# A minibinder against a bacterial Lrp/AsnC family transcriptional regulator

The binder covers a surface of this regulator where a β-strand runs beside a helix. The reported effects on binding and the structures behind them are predictions, not measurements.

Target sequence: MKEIDALDKKIIQLLTEDGRMSAGKIAEQLNITPPTVRSRIENLITSGFMRIAGLVNAFKAEFLTIAIVGINLEMHQQLDEKIEQISNLSQVHWAAVVTGKYDIIVEIATTEGIRGIYRFLIEDLPRVGGIRSTESFTVMKARNKWLLLQNGLK

Starting binder: DSVSSELYKDGDYVVFKVVLHVGNHRINLGLKFDLEEQADKALRLKEAVDNSDPSDPAEIIEALAEVLEQ

Here is the predicted structure of the unmutated complex.
């Protein structure tokens, strides 16, 4: 992957403000050509550095229940394997290996309310195996939280 | 397996909290309700937990979910 440069950063900044901004408008603002902008954007996306997607406001999505789940593994040498397996579960929208009390933290979203959270903990996670313990927290209120729904609203 | 809950006022809100211990899972549920408009729902949640069998967490989850859907 090529290192991003100052022009790439300016393009990213504009798209962060308005993801629908056309290549022509970006080119005009940066005093460059539209083909250059399109080529830079294509490279950022295909290299995996940037993704342009619609985000859902979790606070406004009353049909979604969001929870944060801290997970401790039975064997720490399985971190890379387990975060991959856990991140592929359909309700998981974000997962991270962390330091501190937990080995892995995930964000889950479900249309089934607290029943969906319970099913995730009791049915879905055990199928992954190697889970020592969990602690889950239903999100009551959030600021600046926009959801990228990797699997849509299935 | 165990369950505990609390219900308290916080300014213009009523807060309902439940902690469920189900095997090796600790489940924290927290809900905030408008004191003037939704206090009855918060009370019904507390009653649902208080009337539940702590050894049947699936029943507890179902009872809570039913109140929330009303």
């Amino acid at each position: 992957m090529k290192e991003i440069d100052a022009l790439d950063k300016k393009i990213i900044q504009l798209l962060t403000e308005d993801g629908r901004m056309s290549a022509g408008k970006i080119a005009e603002q940066l005093n460059i050509t539209p083909p250059t902008v399109r080529s830079r954007i294509e490279n950022l996306i295909t290299s995996g550095f940037m993704r342009i997607a619609g985000l859902v406001n979790a606070f406004k999505a009353e049909f979604l229940t969001i929870a944060i789940v801290g997970i401790n593994l039975e064997m720490h040498q399985q971190l890379d394997e387990k975060i991959e397996q856990i991140s592929n579960l359909s309700q998981v929208h974000w997962a991270a290996v962390v330091t501190g009390k937990y080995d892995i933290i995930v964000e889950i979203a479900t249309t089934e309310g607290i029943r969906g959270i319970y099913r995730f903990l009791i049915e879905d996670l055990p199928r992954v195996g190697g889970i020592r313990s969990t602690e889950s927290f239903t999100v009551m209120k959030a600021r600046n939280k926009w959801l990228l729904l990797q699997n849509g609203l299935k | 397996d165990s369950v505990s809950s609390e219900l308290y006022k916080d300014g213009d809100y009523v807060v309902f909290k439940v902690v469920l211990h189900v095997g090796n899972h600790r489940i924290n549920l927290g809900l905030k309700f408008d004191l003037e408009e939704q206090a009855d729902k918060a009370l019904r949640l507390k009653e649902a937990v208080d009337n539940s069998d702590p050894s049947d967490p699936a029943e507890i989850i179902e009872a809570l979910a039913e109140v929330l859907e009303q």

Residues numbered up to 70 belong to the binder, and those above 100 to the target. Binder residues 24–28 pair with the target strand around T134–T138, while the binder's second helix lies against I114, R115 and Y118. Each mutant is compared with the parent sequence, the best design at that point.

1. E62R leaves predicted binding about the same. E62, on the binder's second helix, forms a salt bridge with target R115, whereas arginine hardly reaches that residue. The bridge appears dispensable, perhaps because binder E69 also pairs with R115.

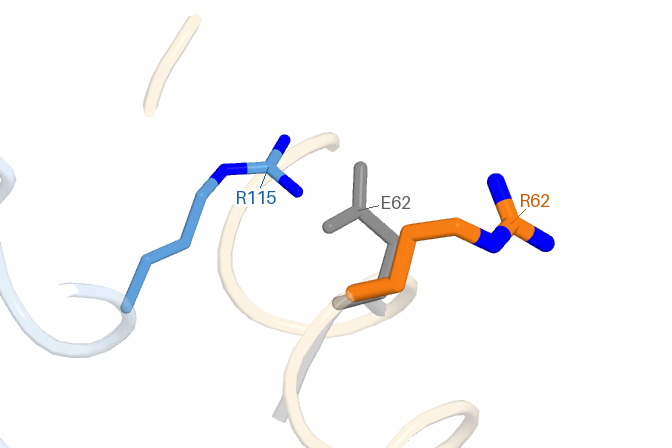
E62R beside target R115, with the old side chain gray, the new one orange and target residues blue. Here and below, any dashes link polar atoms that lie close in one sampled model; the discussion ignores those that don't recur across predictions.

2. H25W is predicted to weaken binding. On the pairing strand, histidine touches I122 and hydrogen-bonds to T134. Tryptophan reaches L121, L125, P126 and I131 but loses the hydrogen bond, suggesting that extra hydrophobic contact does not repay a well-placed polar one.

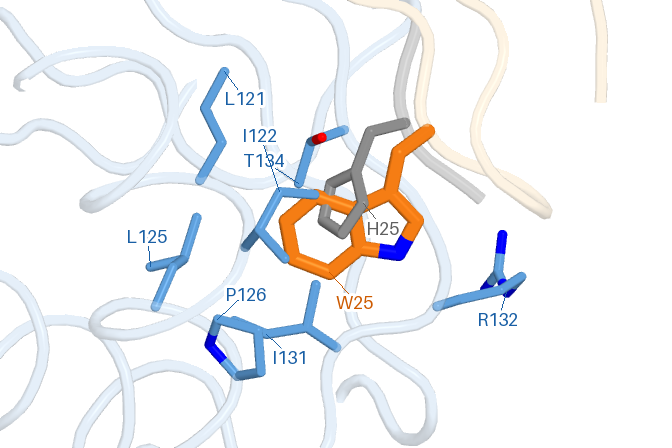
H25W among target L121, I122, L125, P126, I131, R132 and T134.

3. The mutant R26Y/A58V/E62W is a poorer predicted binder. Tyrosine keeps the backbone pairing but gives up R26's salt bridge with E135. V58 still meets Y118, and W62 trades a salt bridge for contact with R115 and Y118, while I61 loses I114. The lost E135 bridge is one plausible cost among several.

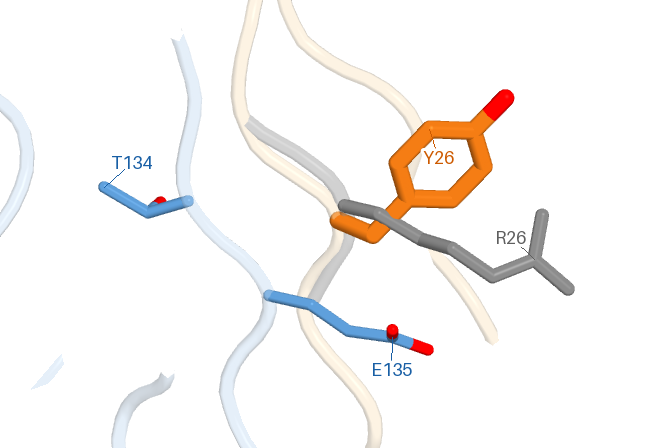
R26Y with target T134 and E135.

4. A65R is predicted to weaken binding. The small helical alanine fits against I114 and R115. Arginine loses I114 and brings a positive charge close to R115, and the E69 salt bridge disappears. Both crowding and repulsion may contribute.

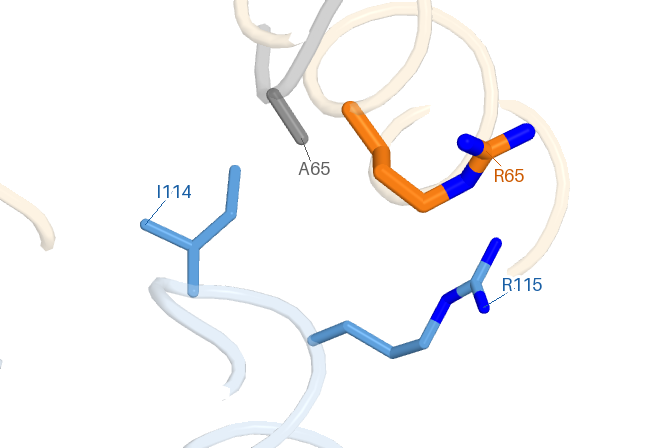
A65R next to target I114 and R115.

5. G30F/A65G gives a poorer predicted binder. Strand position 30 only grazes M140 with either residue, while G65 gives up most of alanine's contact with I114 and R115. Glycine also tends to destabilize helices, though the two replacements cannot be judged separately.

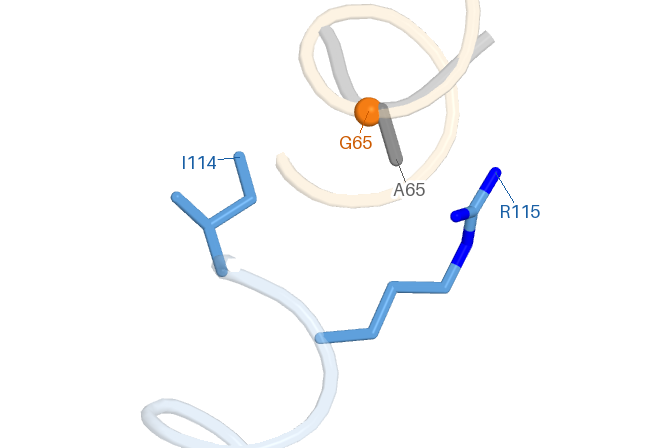
A65G with target I114 and R115.

6. Together, N28T/P57S/A58E are predicted to weaken binding. Threonine loses N28's hydrogen bond to E135, its contact with F137 and its backbone pairing with T138. On the helix, S57 gains a hydrogen bond to Y118, but E58 scarcely meets that ring. The shortened strand pairing may outweigh the gain.

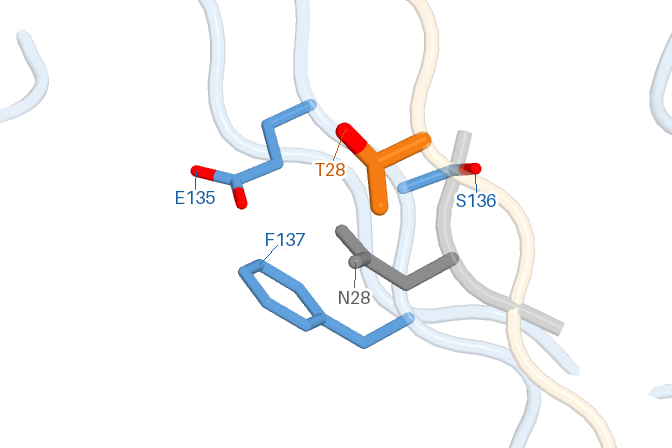
N28T beside target E135, S136 and F137.

7. A65W is a poorer predicted binder. The indole lies against E112, G113 and R115 but loses I114, and the E69 salt bridge again breaks. Since tryptophan carries no charge, bulk alone seems enough to disturb this site.

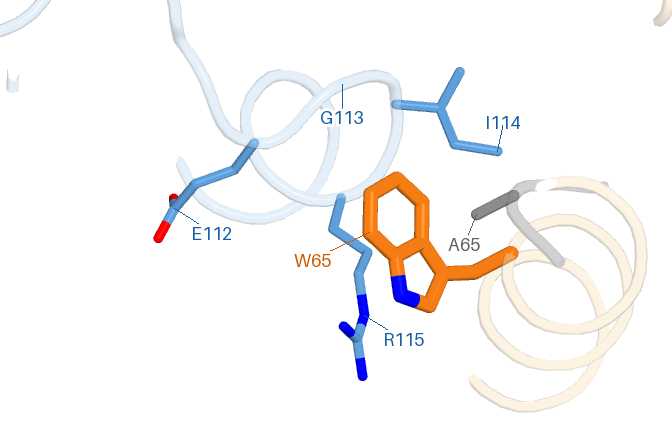
A65W against target E112, G113, I114 and R115.

8. N24S/R26P/L68Y is predicted to weaken binding greatly. No reliable complex emerges, so the new contacts are unknown. In the parent sequence, N24 hydrogen-bonds to R132, R26 pairs with T134 and S136, and L68 touches I114. Proline lacks the amide hydrogen used in strand pairing, making it a likely but unproven culprit.

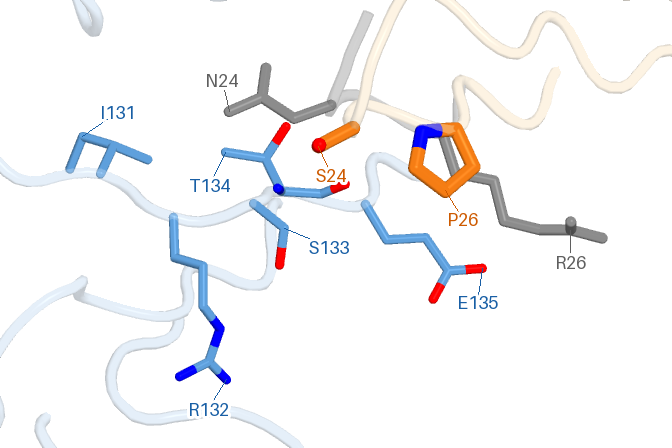
N24S and R26P along target residues I131 to E135.

9. With E62K, predicted binding is essentially unchanged. Lysine, like arginine, gives up the salt bridge and makes little contact with R115, again suggesting that charge matters little here.

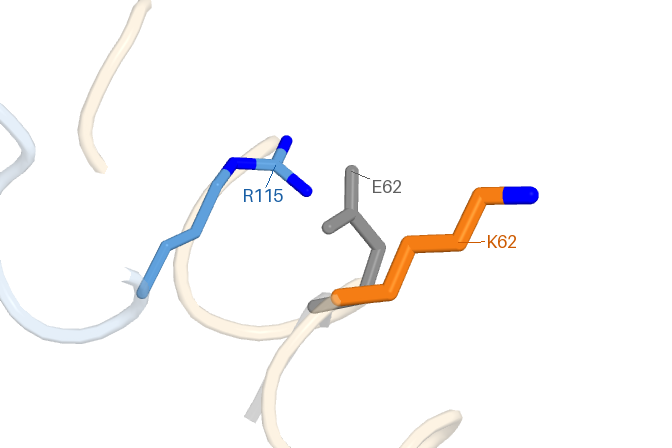
E62K near target R115.

10. K32I makes little difference to predicted binding. Lysine at this end of the binder strand rests against M140, and isoleucine touches both M140 and K141. The added nonpolar contact brings no evident benefit.

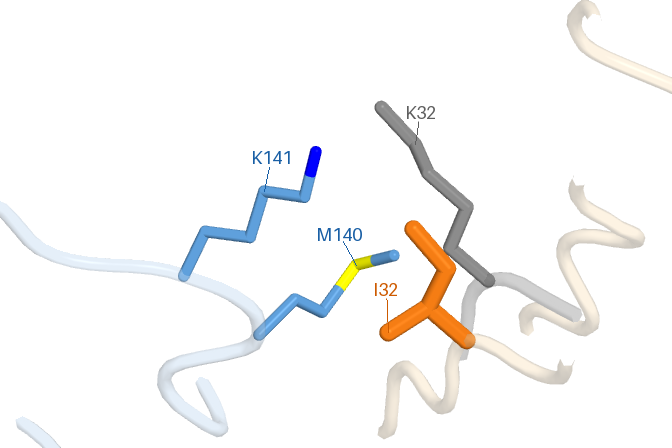
K32I with target M140 and K141.

11. L29F/K32E is a better predicted binder and becomes the parent sequence. Phenylalanine keeps leucine's contact with I114 and also reaches T138, spanning the target's helix and strand. Glutamate exchanges contact with M140 for a salt bridge with K141, and H25 gains a hydrogen bond to the L121 backbone. Fuller packing and complementary charge may both help.

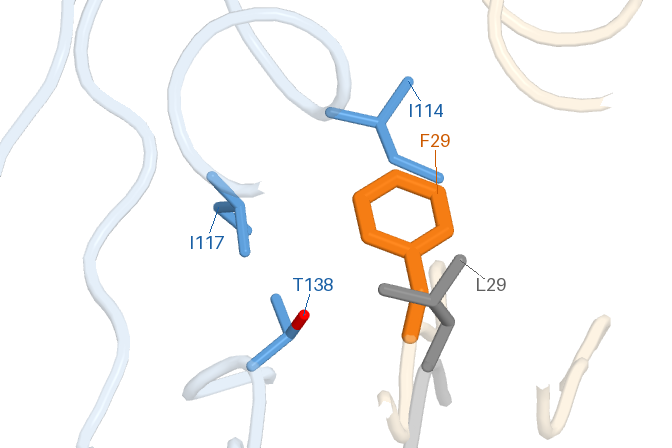
L29F among target I114, I117 and T138.

12. H25Y/I27Q/N28Q is a far poorer predicted binder, and its placement on the target is uncertain. The replacements remove the hydrogen-bonding histidine, make the side chain facing L121 polar, and lengthen the asparagine that bonds to E135 and S136. Any of these could upset the central strand.

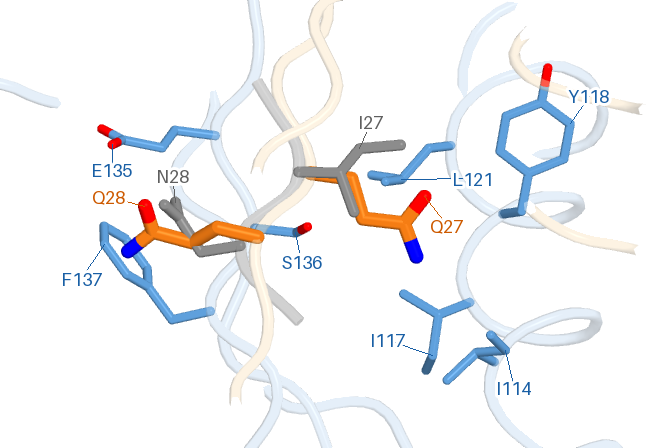
N28Q and I27Q with target I114, I117, Y118, L121, E135, S136 and F137.

13. V22A/N24I/E69D is predicted to strengthen binding, and all three replacements are carried forward. In the loop before the pairing strand, I24 gives up a hydrogen bond to R132 but adds contact with I131 and keeps its backbone pairing with T134. A22 largely withdraws from Y118, and D69 preserves the R115 salt bridge. The new hydrophobic contact is a plausible source of the gain, though it is not tested alone.

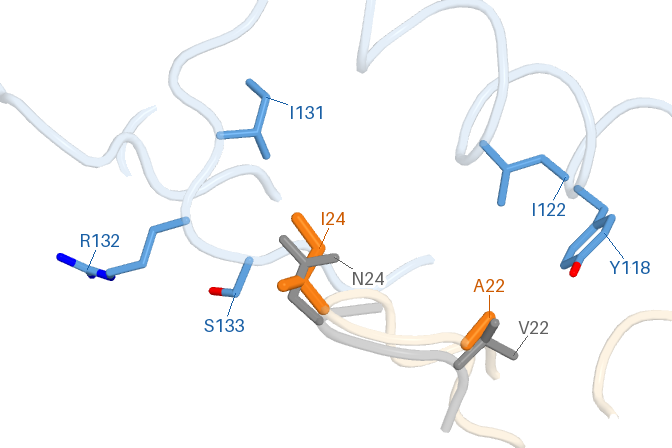
N24I and V22A with target Y118, I122, I131, R132 and S133.

14. F29I/E62G/L64P yields a poorer predicted binder. I29 retains I114 but loses T138, and G62 drops the salt bridge to R115. P64 still touches I114, yet proline and glycine both tend to destabilize a helix. Because position 62 tolerates losing its bridge, helix strain or reduced packing seems the likelier cause.

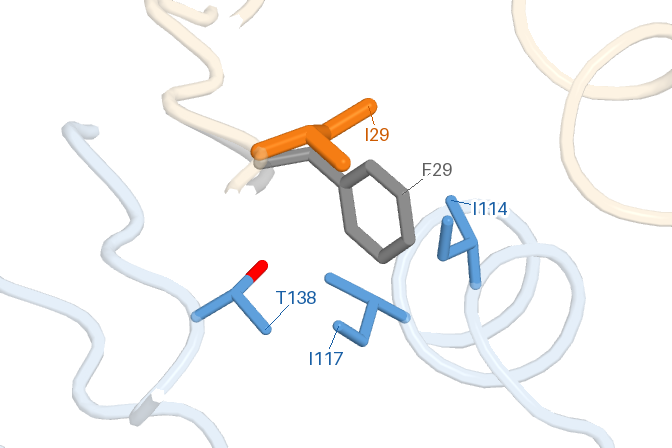
F29I with target I114, I117 and T138.

15. L31W is predicted to strengthen binding, and this mutant becomes the parent sequence. Leucine only brushes M140, and tryptophan only brushes I114 and M140, so direct contacts do not explain the gain. Neighboring G30 acquires a backbone hydrogen bond to T138, and P57 regains contact with Y118, hinting that the binder settles better against the target.

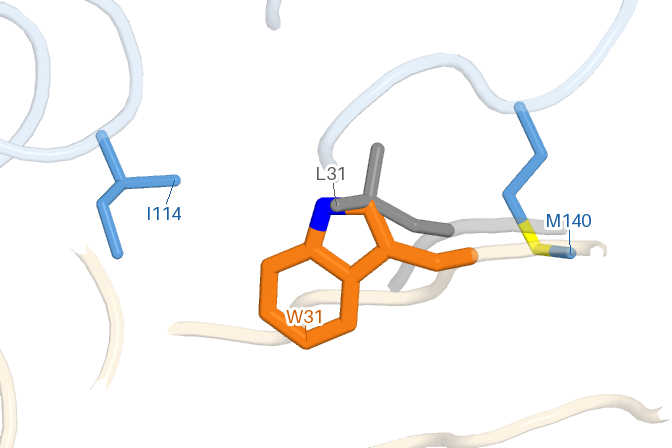
L31W near target I114 and M140.

16. I61T/L64I/D69N is predicted to weaken binding sharply, leaving no dependable model of the complex. In the parent sequence, I61 contacts I114, R115 and Y118, L64 meets I114, and D69 pairs with R115. A smaller polar side chain, a branch near the backbone and a lost charge could each undermine this helical face.

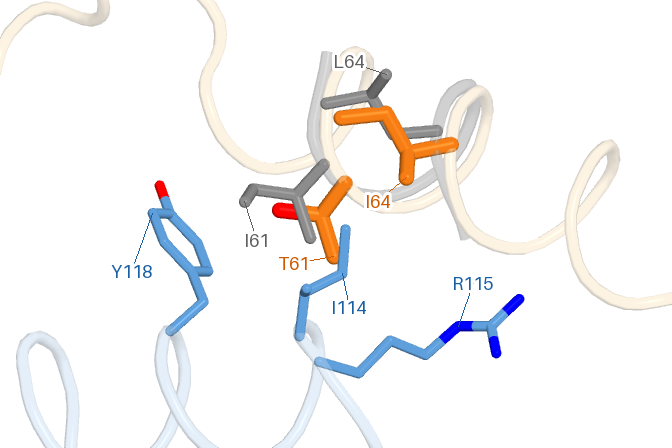
I61T and L64I, laid onto the parent sequence's pose, with target I114, R115 and Y118.

17. S4E/L35E/A39G has no clear effect on predicted binding and is not kept. These positions, in the binder's first strand and first helix, make no persistent contact with the target before or after replacement.

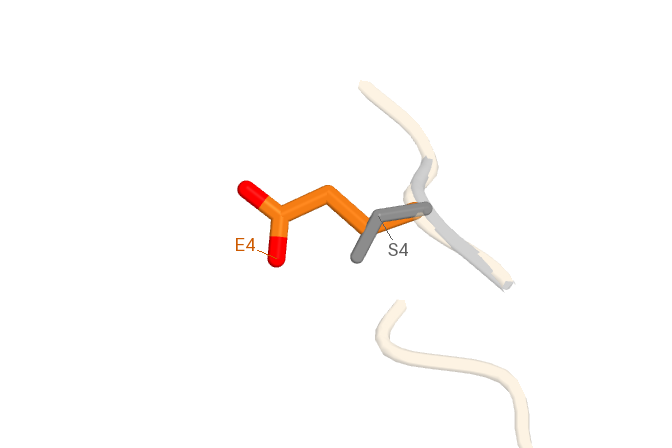
S4E, with no target residue close enough to be drawn.

18. H25W/R26E/E62S is a much poorer predicted binder. W25 touches I122, P126 and T134 but loses histidine's hydrogen bonds to L121 and T134. E26 keeps the backbone pairing but sets a negative charge beside E135, which also loses its bond to N28. S62 has little contact with R115. Charge repulsion probably compounds the penalty seen earlier for H25W alone.

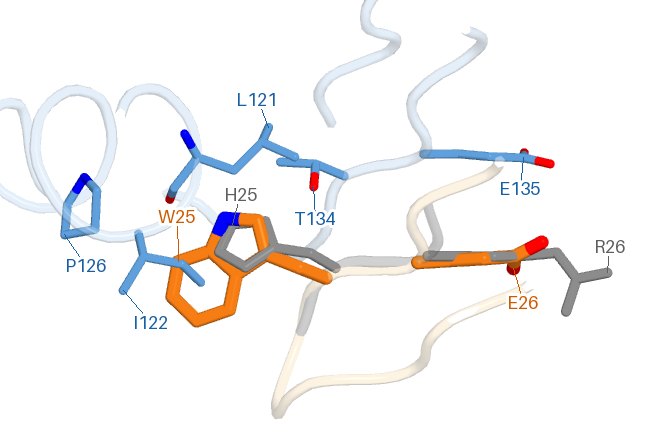
H25W and R26E with target L121, I122, P126, T134 and E135.

The best design is mutant 15, which carries V22A/N24I/L29F/L31W/K32E/E69D. It is a far better predicted binder than the starting sequence, and its interface is modelled with confidence.

Final binder: DSVSSELYKDGDYVVFKVVLHAGIHRINFGWEFDLEEQADKALRLKEAVDNSDPSDPAEIIEALAEVLDQ

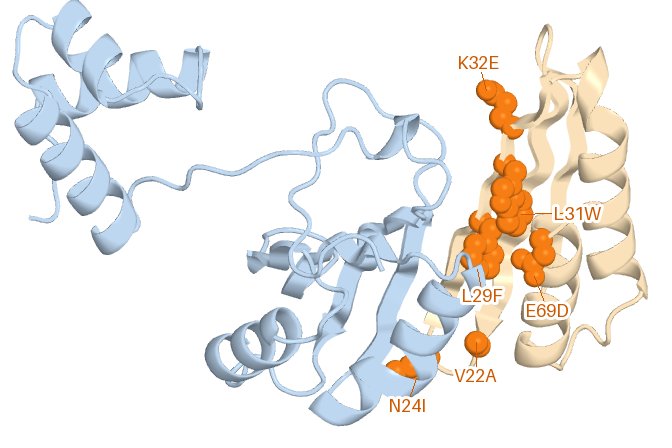
The final complex, with the target pale blue, the binder pale orange and side chains that differ from the start as orange spheres.

The predictions favor a binder whose residues 24–30 pair with the target backbone from T134 to T138. Along this strand, they favor a hydrogen-bonding histidine at 25, a positive charge at 26 facing E135, a hydrophobic side chain at 27 against L121 and Y118, and asparagine at 28. Tryptophan at 31 helps, apparently indirectly. Isoleucine at 24, phenylalanine at 29 and glutamate at 32 opposite K141 also appear suitable, although each arrives alongside other replacements.

On the helix, the favored pattern is hydrophobic side chains at 61, 64 and 68 against I114, alanine at 65, and an acidic residue at 69 for R115. Position 62 tolerates either charge. The predictions argue against tryptophan at 25 and bulk at 65 and, less directly, against a negative charge at 26 or proline within the pairing strand or the contacting stretch of helix from 61 to 69.